Editing a minibinder against a Prp3 C-terminal domain-containing protein

The target was the small nuclear ribonucleoprotein Prp3 C-terminal domain-containing protein from Agaricomycetidae.

Target sequence: MLHEEVSFGSTGLPHSTEPQVTDSRIHYHALLTSHHIASPTKRRLMQQWSSDLGITGFAKVGYPGIIYAEGRQESVEEFVANIKAMQWLALRVRFIEPTELNDSVGSRSGRWLELQKIGEVLEQMRKRDRESLITDLGIGRSSKQ

Starting binder sequence: GPPLTPEQIESSVRFWRQLYPDLWDPELERFVRRKLQAGPISDDAMQSAVDAFLRRKYPGLFDAADN

Here is the predicted structure of the unmutated complex.
Amino acid sequence: MLHEEVSFGSTGLPHSTEPQVTDSRIHYHALLTSHHIASPTKRRLMQQWSSDLGITGFAKVGYPGIIYAEGRQESVEEFVANIKAMQWLALRVRFIEPTELNDSVGSRSGRWLELQKIGEVLEQMRKRDRESLITDLGIGRSSKQ
Amino acid sequence: GPPLTPEQIESSVRFWRQLYPDLWDPELERFVRRKLQAGPISDDAMQSAVDAFLRRKYPGLFDAADN
């Protein structure tokens, strides 16, 4: 078969349309919060799913629970869906949205961390140059005094 | 460090409120505001203070039930 494209001269139209293949090469991230995270099973599943789906990020265990995940769109969406399917007292999806690829040295694809303190969460987000996503979830903080 | 400005206090209150959306009430808000007004406090120390407050107010909150 020759792959001849005729030009789409556009004299008229019909516009031939192949179905668009939605390619999720856009980097996505998600942030979720919960009352707490302590279950060894939930923690193990999140780590396993991060490996299976190519997700990097972290869970801050304890009270409150905070989950941050980044990766390809389809993977982040599936990761969040898997998390929502578990039982939670109060899980909230704060955002799922595109973001720039993280090229920080401390952040590597496929790495999943467990954190214990909010200061560690803020440090991880600072390494990604995304600290404002945590500090400004409800409102921007004044950075200047 | 220097005392927080009113704007910094409001930003911090909003930050903590959004982390505890189902347990935030006027008593917890007053507690957090008093901690912020008493001087600079680290986020980890505030987390510990809020955790202790919630454990006292809701004694069964952290029972060994599945989480």

All structures and binding outcomes here were computed, and none was tested by experiment.

Trial 1 made S11E+L19T+Y20W+L23V in the starting design, which served as the template. Predicted affinity for the target fell sharply. In the binder's first helix, Y20 had rested against target Y63 and P64, while S11 and L19 made only glancing contacts. L23, in the following loop, had touched target H35 and Y63. The variant could not be placed reliably, but shrinking both leucines while enlarging the tyrosine may have spoiled the fit around target Y63.

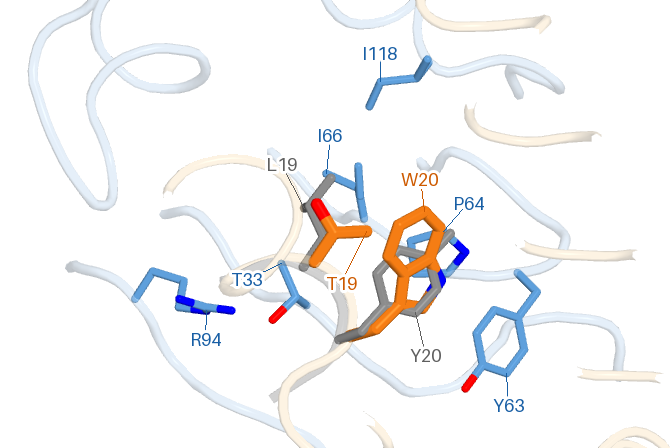
L19T and Y20W overlaid near target Y63, P64 and I118, with old side chains gray, new ones orange and target residues blue. In every panel, a dashed line is a polar contact in that particular model; only those that persist from model to model count as bonds in the text.

Trial 2 evaluated F15N+D44Y+Q47A+L61F. This binder was predicted to bind far more weakly than the template. F15, in helix 1, had lain against target I118, I134 and T135, a largely nonpolar surface ill suited to asparagine. In helix 3, D44 and Q47 had hydrogen bonded to the backbone of target G119 and I118, respectively, and alanine has no side-chain group for such a bond. With no dependable model of the complex, blame could not be divided.

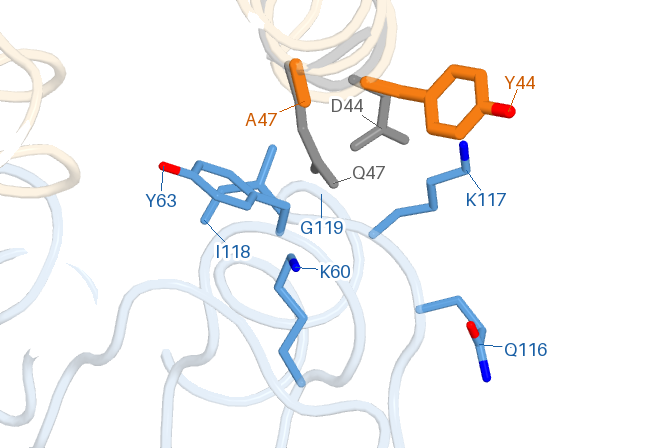
Q47A and D44Y overlaid beside target K117, I118 and G119.

Trial 3 introduced F15M+L54Y+N67A, and predicted engagement with the target faded badly, leaving no well-defined binding position. Methionine kept binder position 15 hydrophobic but lacked the flat, rigid ring. L54, in helix 3, had touched target Y63, where a bulkier tyrosine might not fit. The terminal N67 had only brushed the target and seemed a less likely cause.

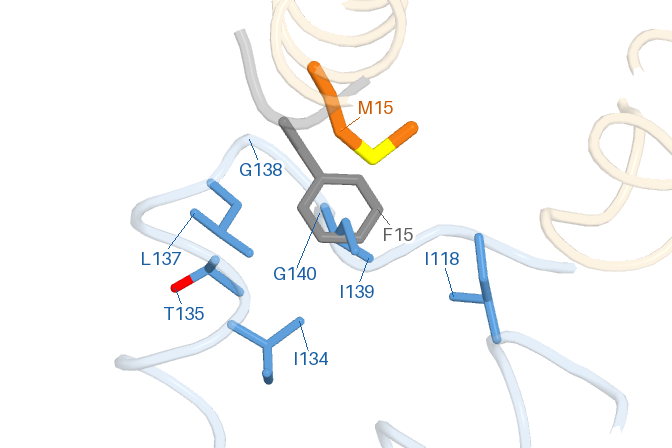
F15M near target I118, I134 and T135.

In trial 4, the F62Y+A64R substitutions in helix 4 were about neutral for predicted affinity. The binder's Y62 met target Y63 as the phenylalanine had. R64 merely grazed target H35, H36 and L89, where alanine had made no lasting contact. Keeping one aromatic contact and adding only fleeting ones was consistent with little change, and the template stayed as it was.

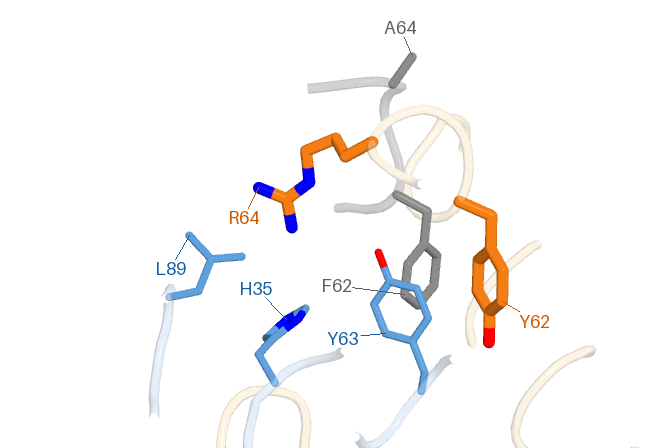
A64R and F62Y near target H35, Y63 and L89.

Trial 5 tested T5S+Q18R+D43F+F62D, which the prediction indicated would compromise binding. Q18, in helix 1, had hydrogen bonded to target R94 and touched target L137, so arginine there may have set like charges against each other. F62D also replaced the ring beside target Y63 with a charge, and D43F added bulk near target L122. The variant's placement was too uncertain to confirm any of these explanations.

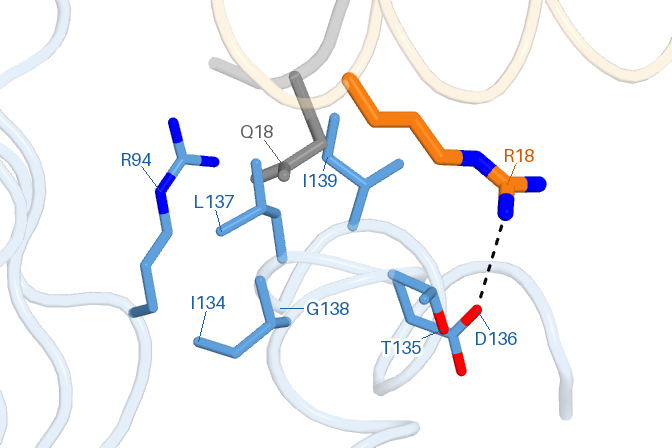
Q18R near target R94 and L137.

With D22E+D44Y+L54I+N67P introduced in trial 6, computed affinity fell steeply. D22, in the loop after helix 1, had formed a salt bridge with target R92 and a hydrogen bond with target H35. Glutamate keeps the charge but carries it farther out, which may have upset that geometry. The binder's contacts with target G119 and Y63 were also at risk from D44Y and L54I, and no convincing complex emerged.

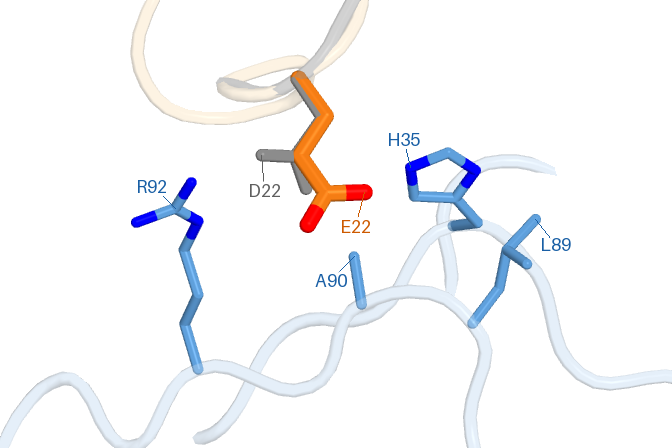
D22E overlaid near target H35 and R92.

For the R14E+P21V+N67H variant of trial 7, predicted affinity rose. The binder's E14 touched target G138, whereas arginine had touched target I139. V21 took over proline's contact with target R92, and H67 settled against target Q87. Elsewhere, binder W16 gained contact with target I118, and the backbone of binder L61 hydrogen bonded to target Y63. These distant changes suggested a slight reseating of the whole binder, attributable to no single edit. The variant became the template.

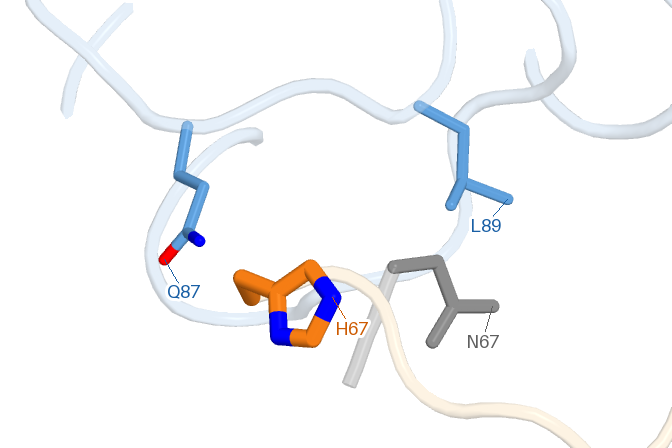
N67H overlaid near target Q87 and L89.

Trial 8 evaluated S12Y+D22E+Q47Y+F62L. The resulting binder was expected to bind much more weakly than the template, and its orientation was unresolved. Q47 had lain against target K117 and I118 and bonded to the latter's backbone, an arrangement a large ring could hardly copy. The edits also lengthened the binder's acid facing target R92 and removed its ring beside target Y63.

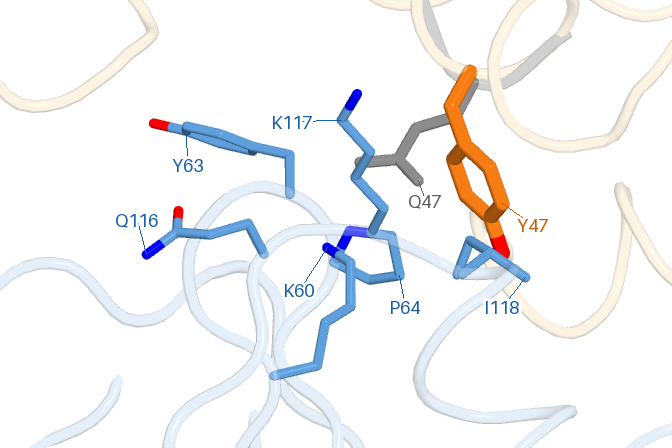
Q47Y overlaid among target K60, Q116, K117 and I118.

Trial 9 made D51N+H67N, and modelled engagement with the target intensified. In helix 3, D51 had scarcely reached target Y63, whereas N51 hydrogen bonded to its backbone. An amide can donate a hydrogen bond, which a charged carboxylate cannot, and this may have helped. The binder's restored N67 lay against target H36 instead of Q87, and its E14 lost contact with target G138. Both edits were carried forward, though their shares of the gain were unknown.

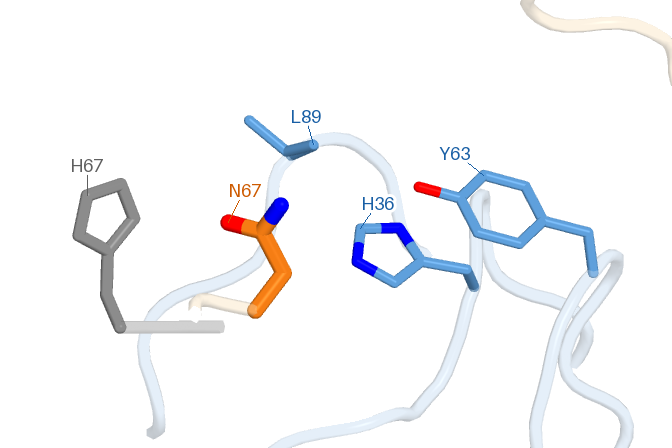
H67N overlaid near target H36, Y63 and L89.

In trial 10, the E14R+F15H substitutions greatly reduced predicted affinity, and the binder could no longer be positioned with confidence. E14 had been touching target I139, and F15 target I134 and T135. Arginine at position 14 had been compatible with the starting complex, so suspicion fell more on histidine, whose smaller, polar ring would cover that surface less well.

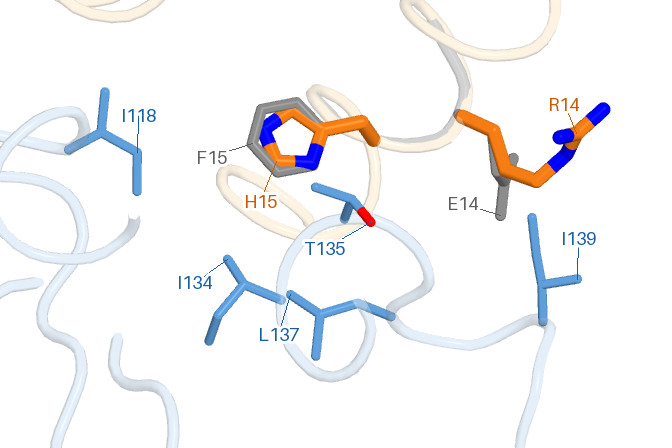
F15H and E14R overlaid near target I134, T135 and I139.

Trial 11 tested F15G alone, and the prediction was that binding would be severely compromised. Glycine removed the whole side chain that had covered target I134 and T135, and no reliable complex remained. This isolated binder position 15 as important, although glycine may have destabilized helix 1 as well as removing the contact.

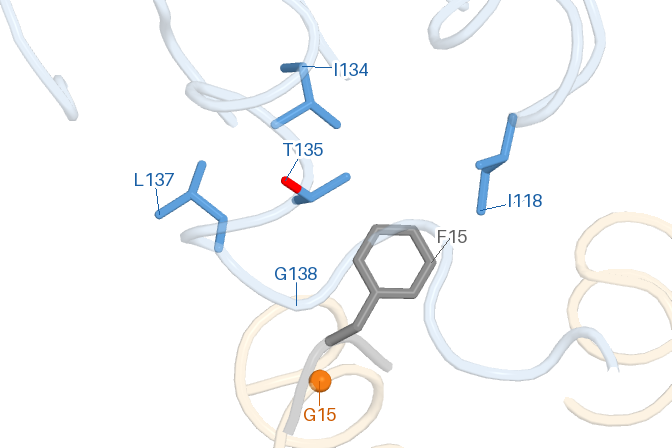
F15G near target I118, I134 and T135.

With L19M+L61Y+F62L introduced in trial 12, predicted affinity dropped far below that of the template. The binder's L19 had by now nestled among target P64, I118 and L137, where a branched leucine may fit better than a flexible methionine. Its L61 and F62 had both contacted target Y63. Exchanging their aliphatic and aromatic character may have disrupted that packing, but the model was too uncertain to say.

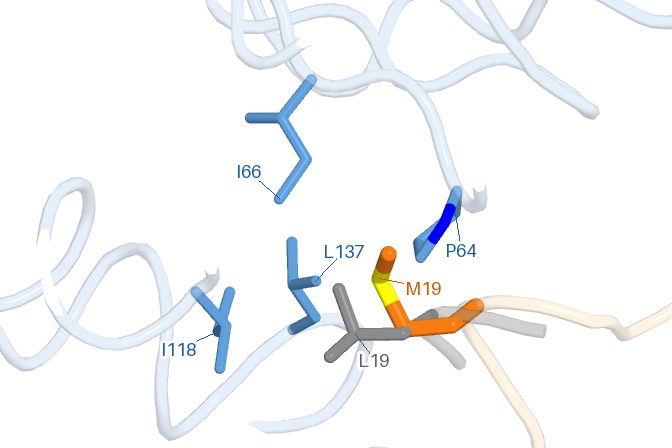
L19M overlaid among target P64, I66, I118 and L137.

For the F62Y variant of trial 13, computed affinity rose. The contacts did not explain this: the binder's Y62 lost phenylalanine's steady contact with target Y63, and its L19 drew away from target P64 and L137, although its E14 regained target G138. The same edit had made no clear difference in trial 4, on another template and alongside A64R, so its value may depend on context. Y62 joined the template.

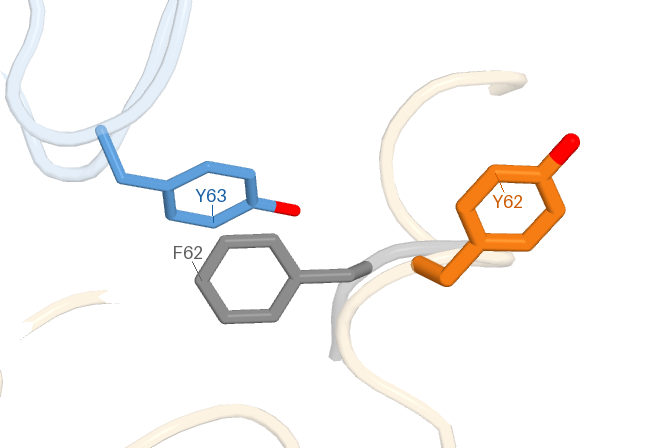
F62Y beside target Y63.

Trial 14 evaluated S48D in helix 3. This binder was predicted to bind about as strongly as the template. Serine had made no lasting contact, while aspartate formed a salt bridge with target K117, and the backbone of binder N67 gained a hydrogen bond to target S39. A surface ion pair often barely repays the water it displaces, which may explain the level result. The edit was not retained from this trial.

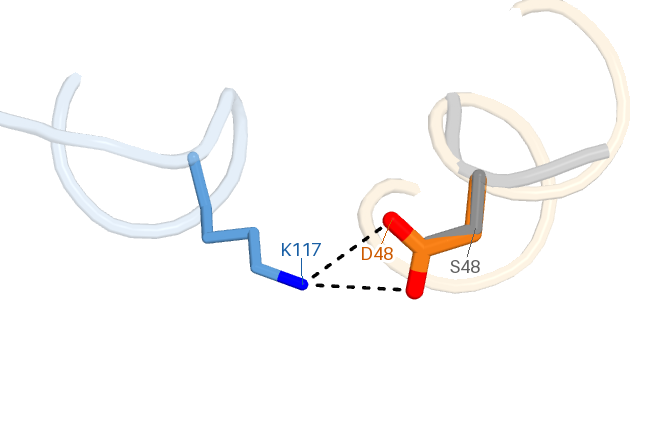
S48D beside target K117.

Trial 15 introduced F15I+V21A+D44N, and expected engagement with the target faded markedly, with no settled binding mode. Isoleucine is hydrophobic but shorter than phenylalanine, and may not have reached target I134 and T135. Alanine also offered less surface to target R92, and asparagine removed the binder's charge near target K117 and G119.

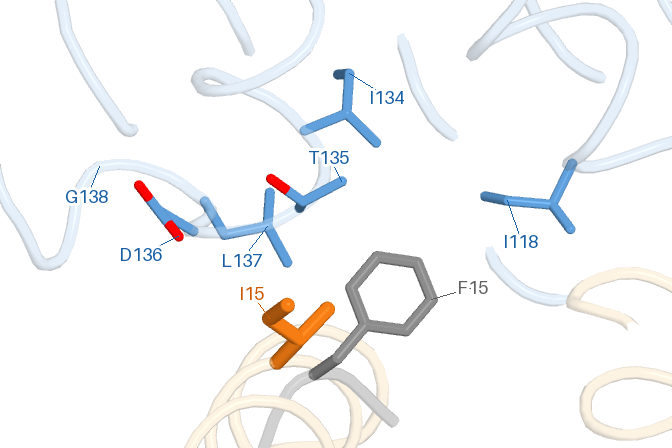
F15I near target I118, I134 and T135.

In trial 16, the F15Q+V21Y+D22Y substitutions cut predicted affinity drastically. Glutamine put a polar group where the binder's ring had met target I134 and T135. The tyrosines added bulk to the loop facing target A90 and R92 and removed the acid that had paired with that arginine. Either disturbance could account for the lack of a credible complex.

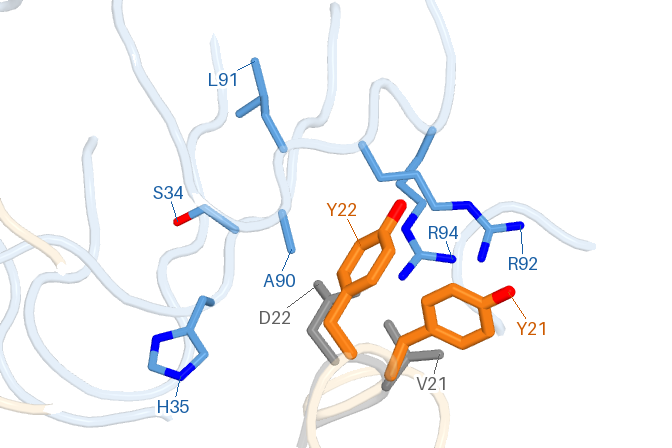
D22Y and V21Y near target H35, A90 and R92.

Trial 17 tested D22Y+N51Q, which by prediction would leave binding greatly weakened. Tyrosine could not reproduce the salt bridge to target R92, and the longer glutamine may have overshot the backbone of target Y63. The variant had no trustworthy placement, even with the binder's F15 intact.

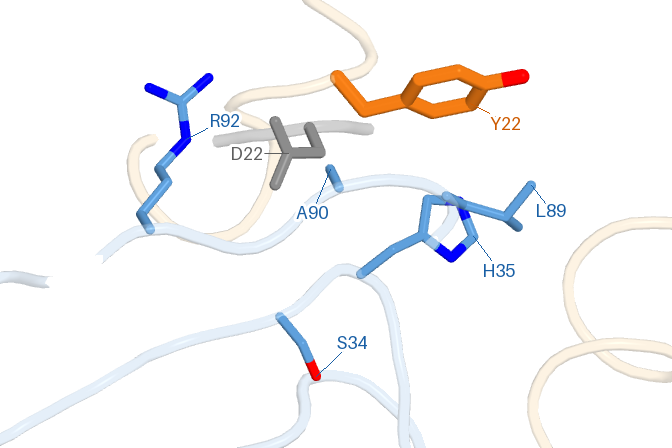
D22Y overlaid near target H35, A90 and R92.

With D22N+L61I introduced in trial 18, predicted affinity fell heavily, but the complex could still be modelled. The binder's I61 kept leucine's packing and backbone hydrogen bond with target Y63 and also touched target H35. Its N22 lay against target H35 and A90 but made no salt bridge with target R92, and a new contact between binder D66 and target H36 did not compensate. Since asparagine is close to aspartate in size, the missing charge was the likeliest cause, though L61I could not be excluded.

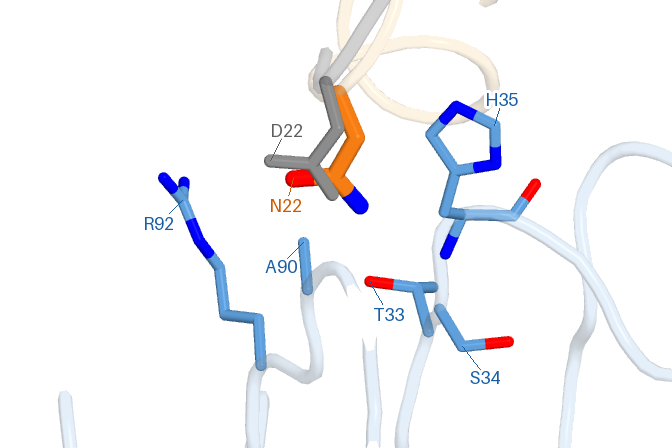
D22N near target H35, A90 and R92.

For the D43P+Q47E+S48D+D66K variant of trial 19, predicted affinity rose. The binder's E47 gave up glutamine's hydrogen bond to the backbone of target Q116, but kept the one to target I118 and added a salt bridge with target K60. Its D48 paired with target K117. P43, at the start of helix 3 where proline is readily tolerated, preserved the contact with target L122. Binder L19 regained target P64, while K66 made no lasting contact. Because S48D alone had been neutral, the new pairing with target K60 was a plausible contributor, although no trial isolated it.

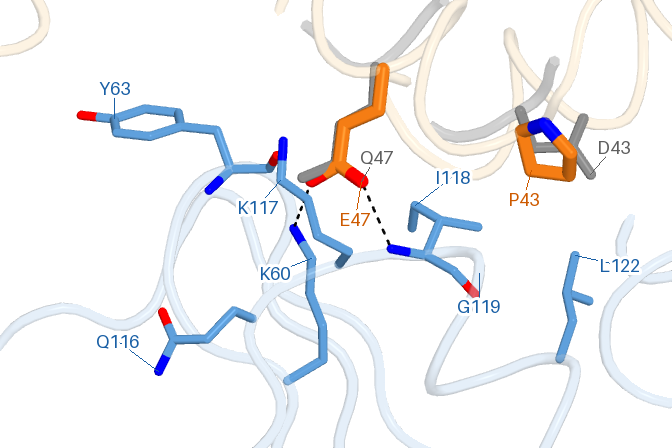
Q47E and D43P near target K60, K117, I118 and L122.

This variant was the best design overall, carrying R14E+P21V+D43P+Q47E+S48D+D51N+F62Y+D66K relative to the start. Its interface was modelled with confidence, and its predicted binding was far stronger than that of the starting design.

Final binder sequence: GPPLTPEQIESSVEFWRQLYVDLWDPELERFVRRKLQAGPISPDAMEDAVNAFLRRKYPGLYDAAKN

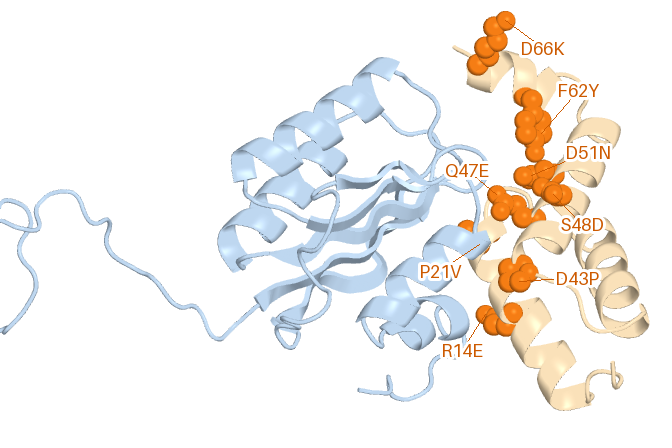
The final complex, with the target pale blue, the binder pale orange and side chains that differ from the start shown as orange spheres.

Against this target, the predictions favored a hydrophobic face on helix 1 of the binder, with F15 on target I134 and T135, W16 and L19 on target I118, and Y20 on target Y63 and P64. Around target Y63 they also favored the binder's L61, an aromatic residue at 62 and a short amide at 51. Polar contacts completed the interface: binder Q18 with target R94, D22 with target R92, and the acidic D44, E47 and D48 along the target surface formed by K60 and K117 to G119.

The predictions argued most consistently against replacing the binder's F15, or lengthening or neutralizing its D22. Every such variant fared far worse, although only F15G was tested alone. Tyrosine at binder position 44 or 47 and arginine at 18 likewise appeared only in combinations predicted to bind more weakly. The favored designs kept the hydrophobic anchors and the acid facing target R92, and adjusted the residues around them.